Student: The target is Csx16, a CRISPR-associated protein from Pseudomonadota, or possibly one domain of it. The binder is a nanobody, numbered sequentially rather than by an antibody scheme.

Target: MRWFITRHPGAKAWALNQSLNIDRFESHLVIDDIKPCDIVIGTLPIHLAEQVCCVGARYIHLSLTLPEHLRGRELTAHQMNQCDAKLTEYSITKIAPKER

Starting nanobody: QVQLVESGGGLVQAGDSLRLSCAASGRTSGLSFLGWFRQAPGKERERVASILIILNQIDYADSVKGRFTISRDNAKRTLYLQMNTLKPEDTAVYYCAASETLTNYYWGQGTQVTVSS

Structure prediction before any mutation:
């Protein structure tokens, strides 16, 4: 299943305008809904993106380079096309002491 | 930088087929998008076919669906466009495009395709 998970309404509009094949759009990650081999695309904070990778799903991060005057505003898909948008897949592993 | 060189254009009759090739060189490892665009005289450049690499998602313009096929050969760093059942309306300069972002494209010089009736 392909998920698009973002709290950024402009990013959702951008994804729809790009005709990405997305099965589910959500504003929040519910990790229990993510299955191995799922694809999660979005703007997750690193610790949540790590959880996605930990369950065996792929994480693809949407990176946006916004002009300063657009920060903190909801953007239309058209305004998003004026920003640099990049999709990058990450494999994220927490580097912390673990018992096992 | 990425350099793109198109080939395979020409003059053909309606109903004929052509295959366009686009050889890529330079730093191609970071590319997320590959595509073919075309521009007819007096018209804006339009997307014909594309591959979003990270999702392996292929899209076609409605006007070419079922007639054109985009493909690539990663070992040869070459993008292809197989154009079947060509129509006079397909007459245009065809451009190969590549991008690391979905906003900034590297472009080839273009190859002319002319389809006579």
């Amino acid at each position: 299943m392909r998920w698009f998970i973002t709290r950024h309404p402009g990013a959702k509009a951008w994804a729809l305008n790009q005709s990405l094949n997305i099965d589910r759009f959500e504003s929040h990650l519910v990790i229990d809904d993510i299955k191995p081999c799922d694809i999660v695309i979005g703007t997750l904070p690193i610790h949540l993106a790590e959880q996605v990778c930990c369950v065996g799903a792929r994480y693809i991060h949407l990176s946006l380079t916004l002009p300063e005057h657009l920060r903190g505003r909801e953007l239309t898909a058209h305004q998003m096309n004026q920003c640099d948008a990049k999709l990058t897949e990450y494999s994220i592993t927490k580097i912390a002491p673990k018992e096992r | 930088q990425v350099q793109l060189v198109e080939s395979g254009g020409g003059l053909v009759q309606a109903g004929d087929s052509l295959r366009l090739s686009c050889a890529a060189s330079g730093r191609t490892s970071g590319l997320s998008f590959l595509g073919w665009f075309r521009q007819a005289p007096g018209k804006e450049r339009e997307r014909v076919a594309s591959i979003l690499i990270i999702l392996n998602q292929i899209d076609y313009a409605d006007s070419v669906k079922g007639r054109f096929t985009i493909s690539r050969d990663n070992a040869k760093r070459t993008l292809y466009l197989q154009m079947n059942t060509l129509k006079p309306e397909d007459t245009a300069v065809y451009y190969c495009a590549a991008s690391e972002t979905l906003t900034n494209y590297y472009w080839g010089q273009g190859t002319q395709v002319t389809v006579s009736s």

Where is the site?

Tutor: It covers strand residues including R2, I39, I41, R58, I60 and D84 to L87, the loop at L20 and N21, and helical W14. Structures and outcomes here are computed, so every verdict on binding is a prediction from a modelled interface.

Student: Take the CDR2 replacements L52A, L55M and Q57M. Binder L52 grazes target L20 and L87, L55 packs on I41 and bonds to R2 through its backbone, and Q57 rests on L20 and N21, hydrogen-bonding to the loop's backbone.

Tutor: Predicted affinity is lower, and no reliable pose emerges. Methionine may be a poor substitute for glutamine's polar amide. The starting nanobody remains the current lead.

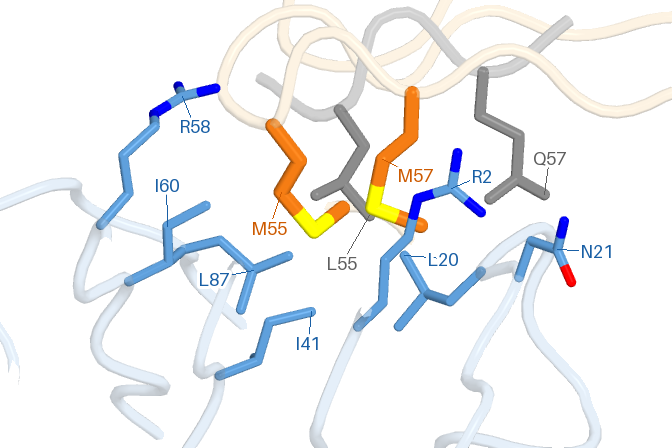
L55M and Q57M near target R2, L20 and I41, with old side chains gray, new ones orange and target residues blue. The close-ups each come from a single predicted structure, whose polar contacts are dashed; only those that persist from model to model count as bonds in the text.

Student: What about L52K, D59F and L102F? Binder D59 has no steady partner, while L102 in CDR3 packs on target W14 and pairs backbones with A85.

Tutor: This is expected to be a weaker binder. Its placement is uncertain, but lysine may sit badly beside the target's leucines.

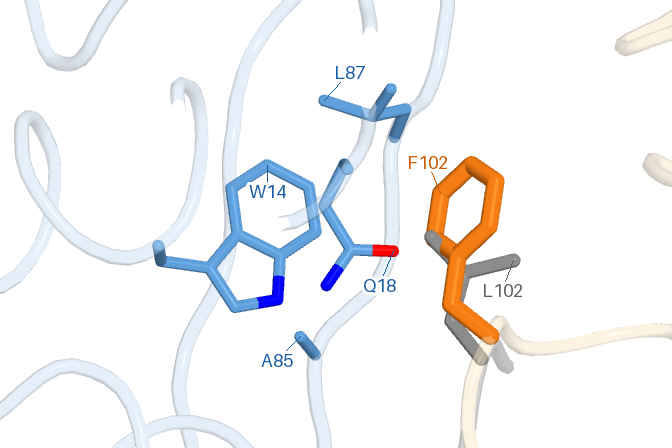
L102F beside target W14, A85 and L87.

Student: And D59S, T101L and N104V? Binder T101 brushes target D84, A85 and K86, and N104 hydrogen-bonds to D84.

Tutor: The modelled interface deteriorates, with no dependable pose. Neither leucine nor valine can offer D84 a side-chain hydrogen bond, which may matter.

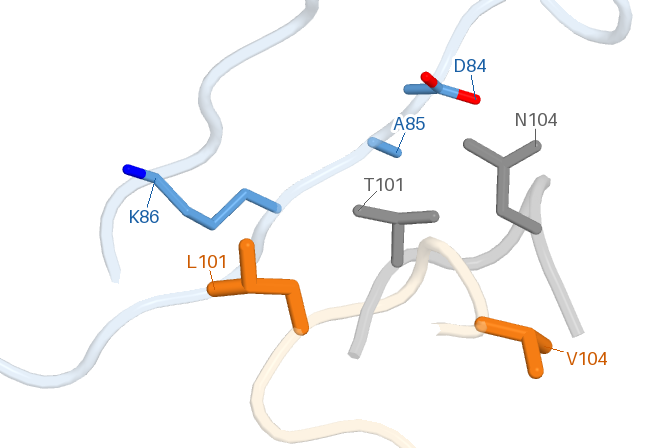
T101L and N104V near target D84, A85 and K86.

Student: Next come I54S, L55F and N104L. Binder I54 packs on target I60, L87, T88 and E89, and its backbone bonds to R58.

Tutor: They are predicted to impair binding. The pose is unresolved, though serine probably covers that largely nonpolar patch poorly.

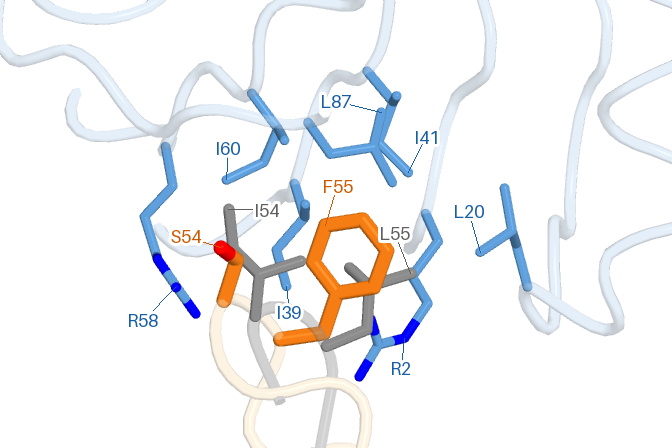
I54S and L55F near target I41, I60 and L87.

Student: How do L52G, L55N and T101D fare, at the positions facing target L20, I41 and D84 respectively?

Tutor: The design is predicted to bind worse and finds no convincing position. Plausibly it gives up nonpolar surface while putting an acid beside D84.

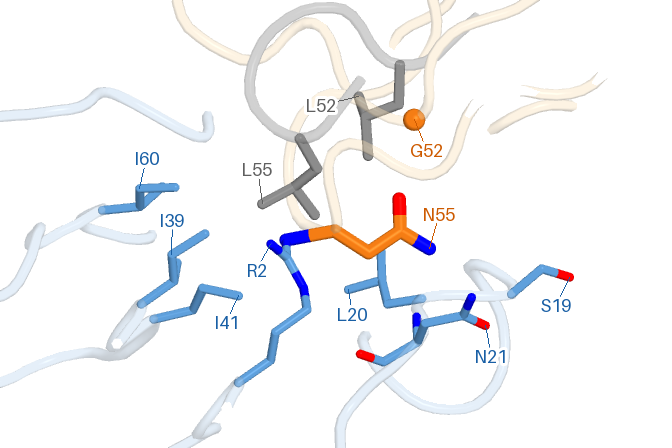
L52G and L55N near target R2, L20 and I41.

Student: Suppose we make I54V, Q57L and L102H, changing the residues on target I60, the N21 loop and W14.

Tutor: Predicted affinity drops. Without a trustworthy pose I can only suspect that leucine forfeits the hydrogen bonds to the loop.

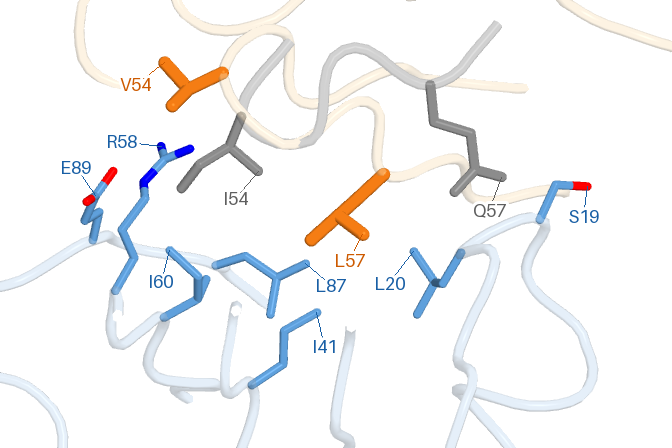
I54V and Q57L near target S19, L20 and I60.

Student: What of L52I, Q57N and E100Y? The first two face the target's L20 region, and binder E100 barely reaches K86.

Tutor: Predicted binding is essentially unchanged, so the current lead stays. N57 hydrogen-bonds to target R2, N21 and the S19 backbone, and binder D59 picks up S19. I52 and Y100 make only glancing contact. One polar network seems to replace another of similar worth.

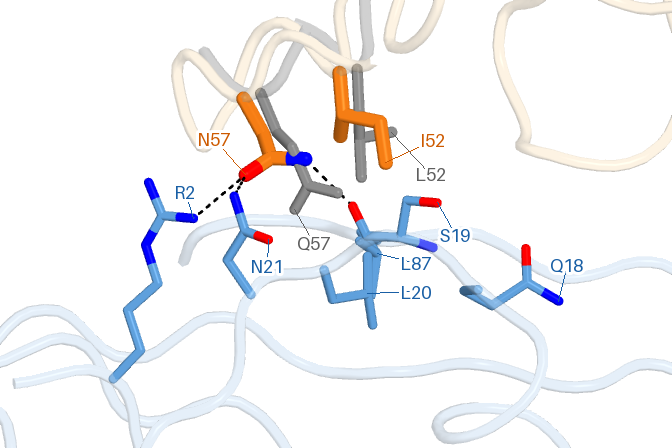
Q57N and L52I near target R2, S19, L20 and N21.

Student: Now S32Q, Q57D and Y105R. Binder S32 in CDR1 and Y105 have no stable contacts, while Q57 holds the target loop.

Tutor: The modelled interface improves, and this becomes the current lead. D57 trades the loop contacts for a salt bridge with target R2. Q32 skims L87, and R105 has no steady partner. Binder L55 swaps its bond to R2 for packing on R2 and I39, T101 gains a hydrogen bond to D84, and T103 loses packing there. The charge pair is a likely contributor, though it isn't isolated.

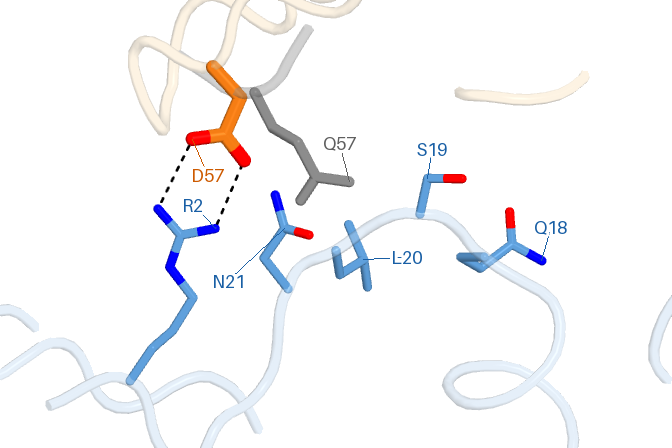
Q57D beside target R2, L20 and N21.

Student: From there, consider L55T, L102T and T103R. Binder L55 now packs on target R2, I39, I41 and I60, L102 lies on W14, and T103 hydrogen-bonds to D84.

Tutor: That is expected to be a weaker binder. R103 forms a salt bridge with D84 and reaches Q82, and T102 keeps W14 while adding a bond to A85. But T55 has only a backbone bond to R2, so the lost hydrophobic packing may outweigh those gains.

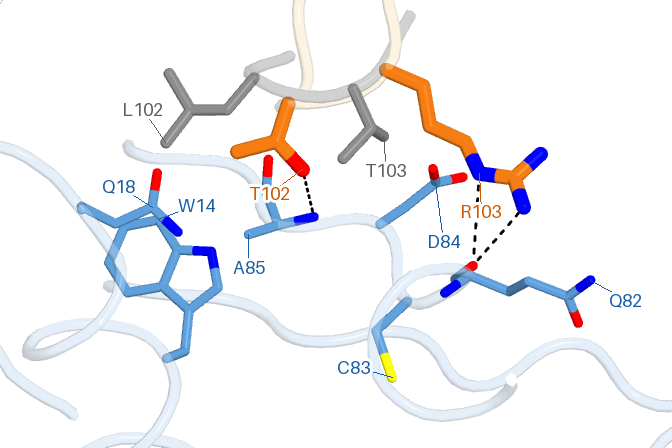
L102T and T103R near target W14, Q82, D84 and A85.

Student: How about I54V, D57H and T101Y? Binder I54 lies on target I60, D57 pairs with R2, and T101 bonds to D84 and packs along D84 to K86.

Tutor: Predicted affinity is lower, and the placement is unclear. Histidine lacks the negative charge for R2, and tyrosine may crowd the strand.

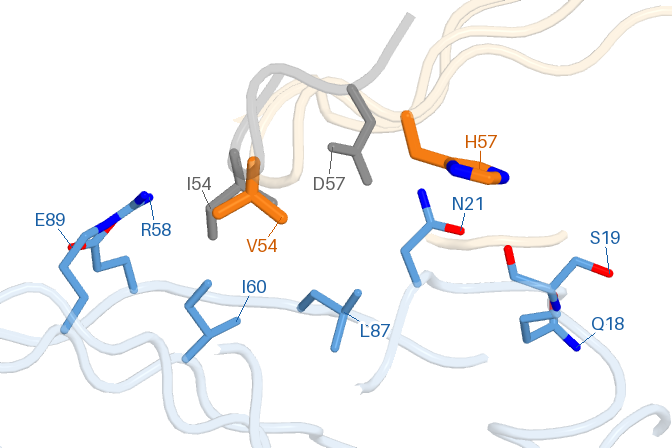
I54V and D57H near target N21, I60 and L87.

Student: And I54E, L55W and L102I, where the present residues cover the target's isoleucines, L87 and W14?

Tutor: The modelled interface deteriorates sharply, leaving no credible pose. Glutamate near target E89 and bulky tryptophan against the isoleucines are both plausible liabilities.

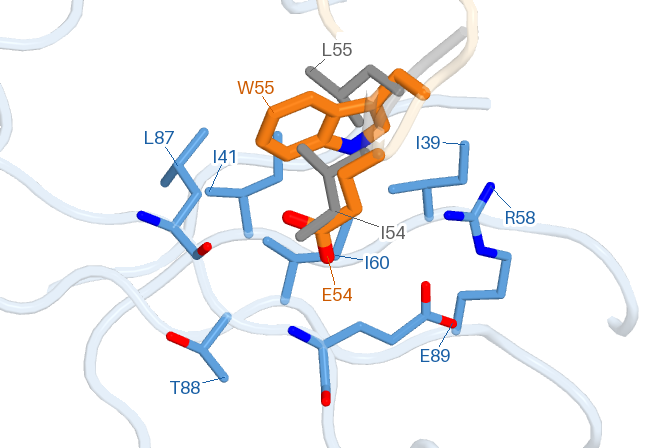
I54E and L55W laid onto the earlier design's pose, near target I41, I60 and E89.

Student: Then L52D, D57G and T103R? The existing residues graze target L20, pair with R2 and bond to D84, respectively.

Tutor: This design is predicted to bind far worse. Its pose is doubtful, but glycine cannot keep the salt bridge, and aspartate probably suits L20 poorly.

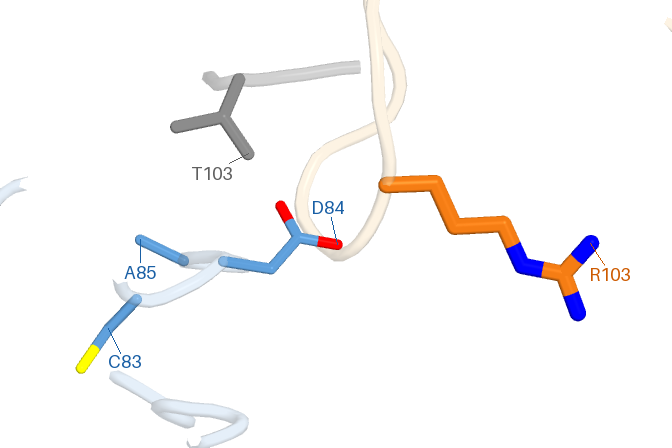
T103R laid onto the earlier design's pose, beside target C83, D84 and A85.

Student: What happens with Q32W, D57K and T101H? Binder Q32 just touches target L87, and the others engage R2 and D84.

Tutor: Predicted affinity is much lower, with no settled pose. Lysine would bring a positive charge toward R2, likely turning attraction into repulsion.

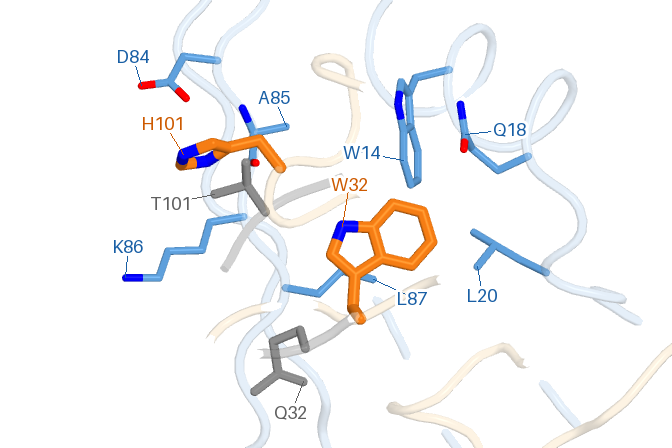
Q32W and T101H near target D84, K86 and L87.

Student: Consider I54V, D57N and N104R, at the contacts with target I60, R2 and D84.

Tutor: They are predicted to impair binding. N57 hydrogen-bonds to R2, N21 and the S19 backbone, but has no charge to pair. R104 hardly reaches D84, V54 loses L87 and T88, and binder L55 slips off I39 and I60. Both charge pairing and packing seem to suffer.

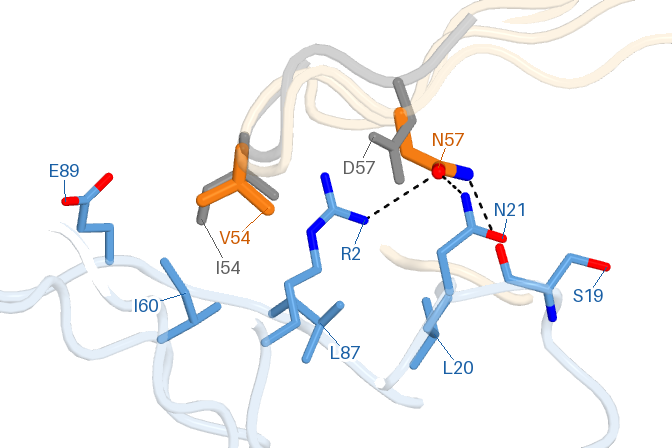
I54V and D57N near target R2, N21 and I60.

Student: What about I54V with S99G and E100Y? Binder I54 spans target I60 and L87 to E89, S99 has no regular contact, and E100 brushes K86.

Tutor: This is expected to be a stronger binder, and it becomes the current lead. V54 keeps R58, I60, L87 and E89, and binder L102 gains L87. G99 has no partner and Y100 only skims K86, so the contacts explain little. Valine is evidently tolerated, and glycine might let CDR3 settle differently.

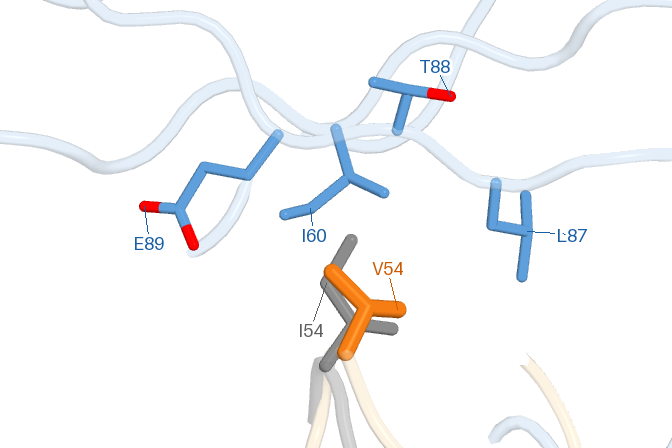
I54V beside target I60, L87, T88 and E89.

Student: Next are Q32T, D57W and T103N. Binder Q32 now packs on target K86 and bonds to the L87 backbone, D57 pairs with R2, and T103 packs on and bonds to D84.

Tutor: The design is predicted to bind much worse, and its position is unresolved. Tryptophan removes the charge facing R2, and threonine may be too short to reach L87.

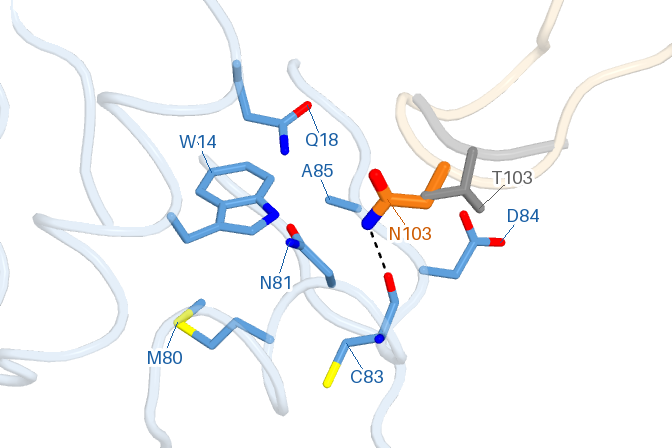
T103N near target C83, D84 and A85.

Student: And F33M, L102M and T103I? Binder F33 has no steady contact, L102 packs on target W14, A85 and L87, and T103 sits on D84.

Tutor: Predicted affinity is higher, making this the current lead. M102 keeps leucine's contacts, including the backbone pairing with A85, while M33 stays off the target. I103 packs on D84 without a hydrogen bond, and binder R105 now forms a salt bridge there. Q32 gains packing on L87 as V54 loses it. The new charge pair may more than repay the lost bond.

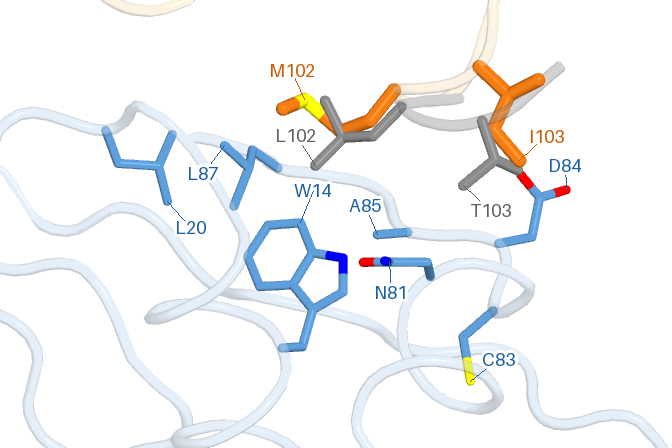
L102M and T103I near target W14, D84, A85 and L87.

Student: What of D57T, Y100E and R105L? Binder D57 and R105 pair with target R2 and D84, and Y100 grazes K86.

Tutor: The modelled interface deteriorates greatly. T57 only hydrogen-bonds to R2, L105 has no steady contact, and E100 still barely meets K86. Binder M102 also loses W14 and L87, while L55 trades I39 for I41 and D59 gains S19. Losing both salt bridges is the likeliest cause.

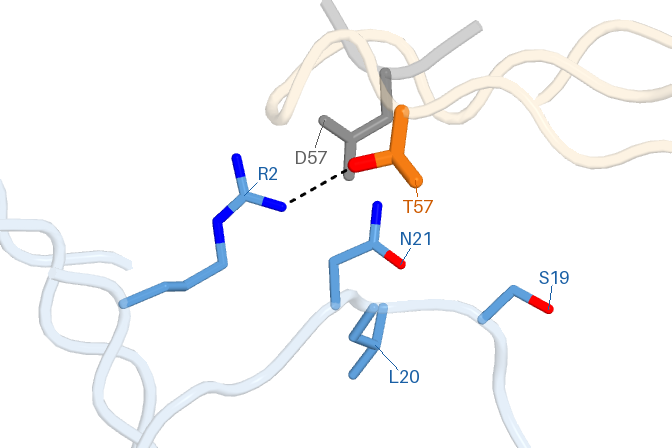
D57T beside target R2, S19 and N21.

Student: Which design comes out best overall?

Tutor: The one carrying S32Q, F33M, I54V, Q57D, S99G, E100Y, L102M, T103I and Y105R. It is predicted to bind far better than the start, with moderate confidence in its modelled interface.

Its sequence: QVQLVESGGGLVQAGDSLRLSCAASGRTSGLQMLGWFRQAPGKERERVASILIVLNDIDYADSVKGRFTISRDNAKRTLYLQMNTLKPEDTAVYYCAAGYTMINRYWGQGTQVTVSS

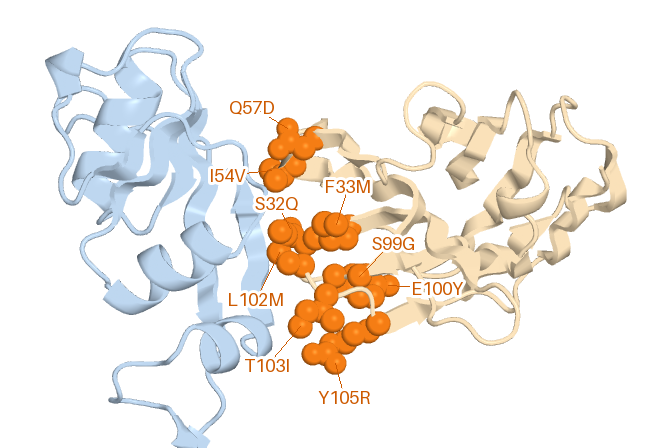
The final complex, with the target pale blue, the binder pale orange and side chains that differ from the start as orange spheres.

Student: So what does this target want from a binder?

Tutor: The predictions favor hydrophobic packing flanked by complementary charges. Binder position 57 suits aspartate facing target R2, and 105 suits arginine facing D84, with T101 hydrogen-bonding and I103 packing there too. Leucine at 55 and valine or isoleucine at 54 cover the patch around I39 and I60, and L52 meets L87. Methionine or leucine at 102 lies on W14 while pairing backbones with A85, and Q32 reaches the L87 backbone.

They disfavor removing or reversing the charge at 57, charged residues at 52 or 54, and polar or aromatic replacements at 55. Since replacements come in groups, each individual preference remains an inference.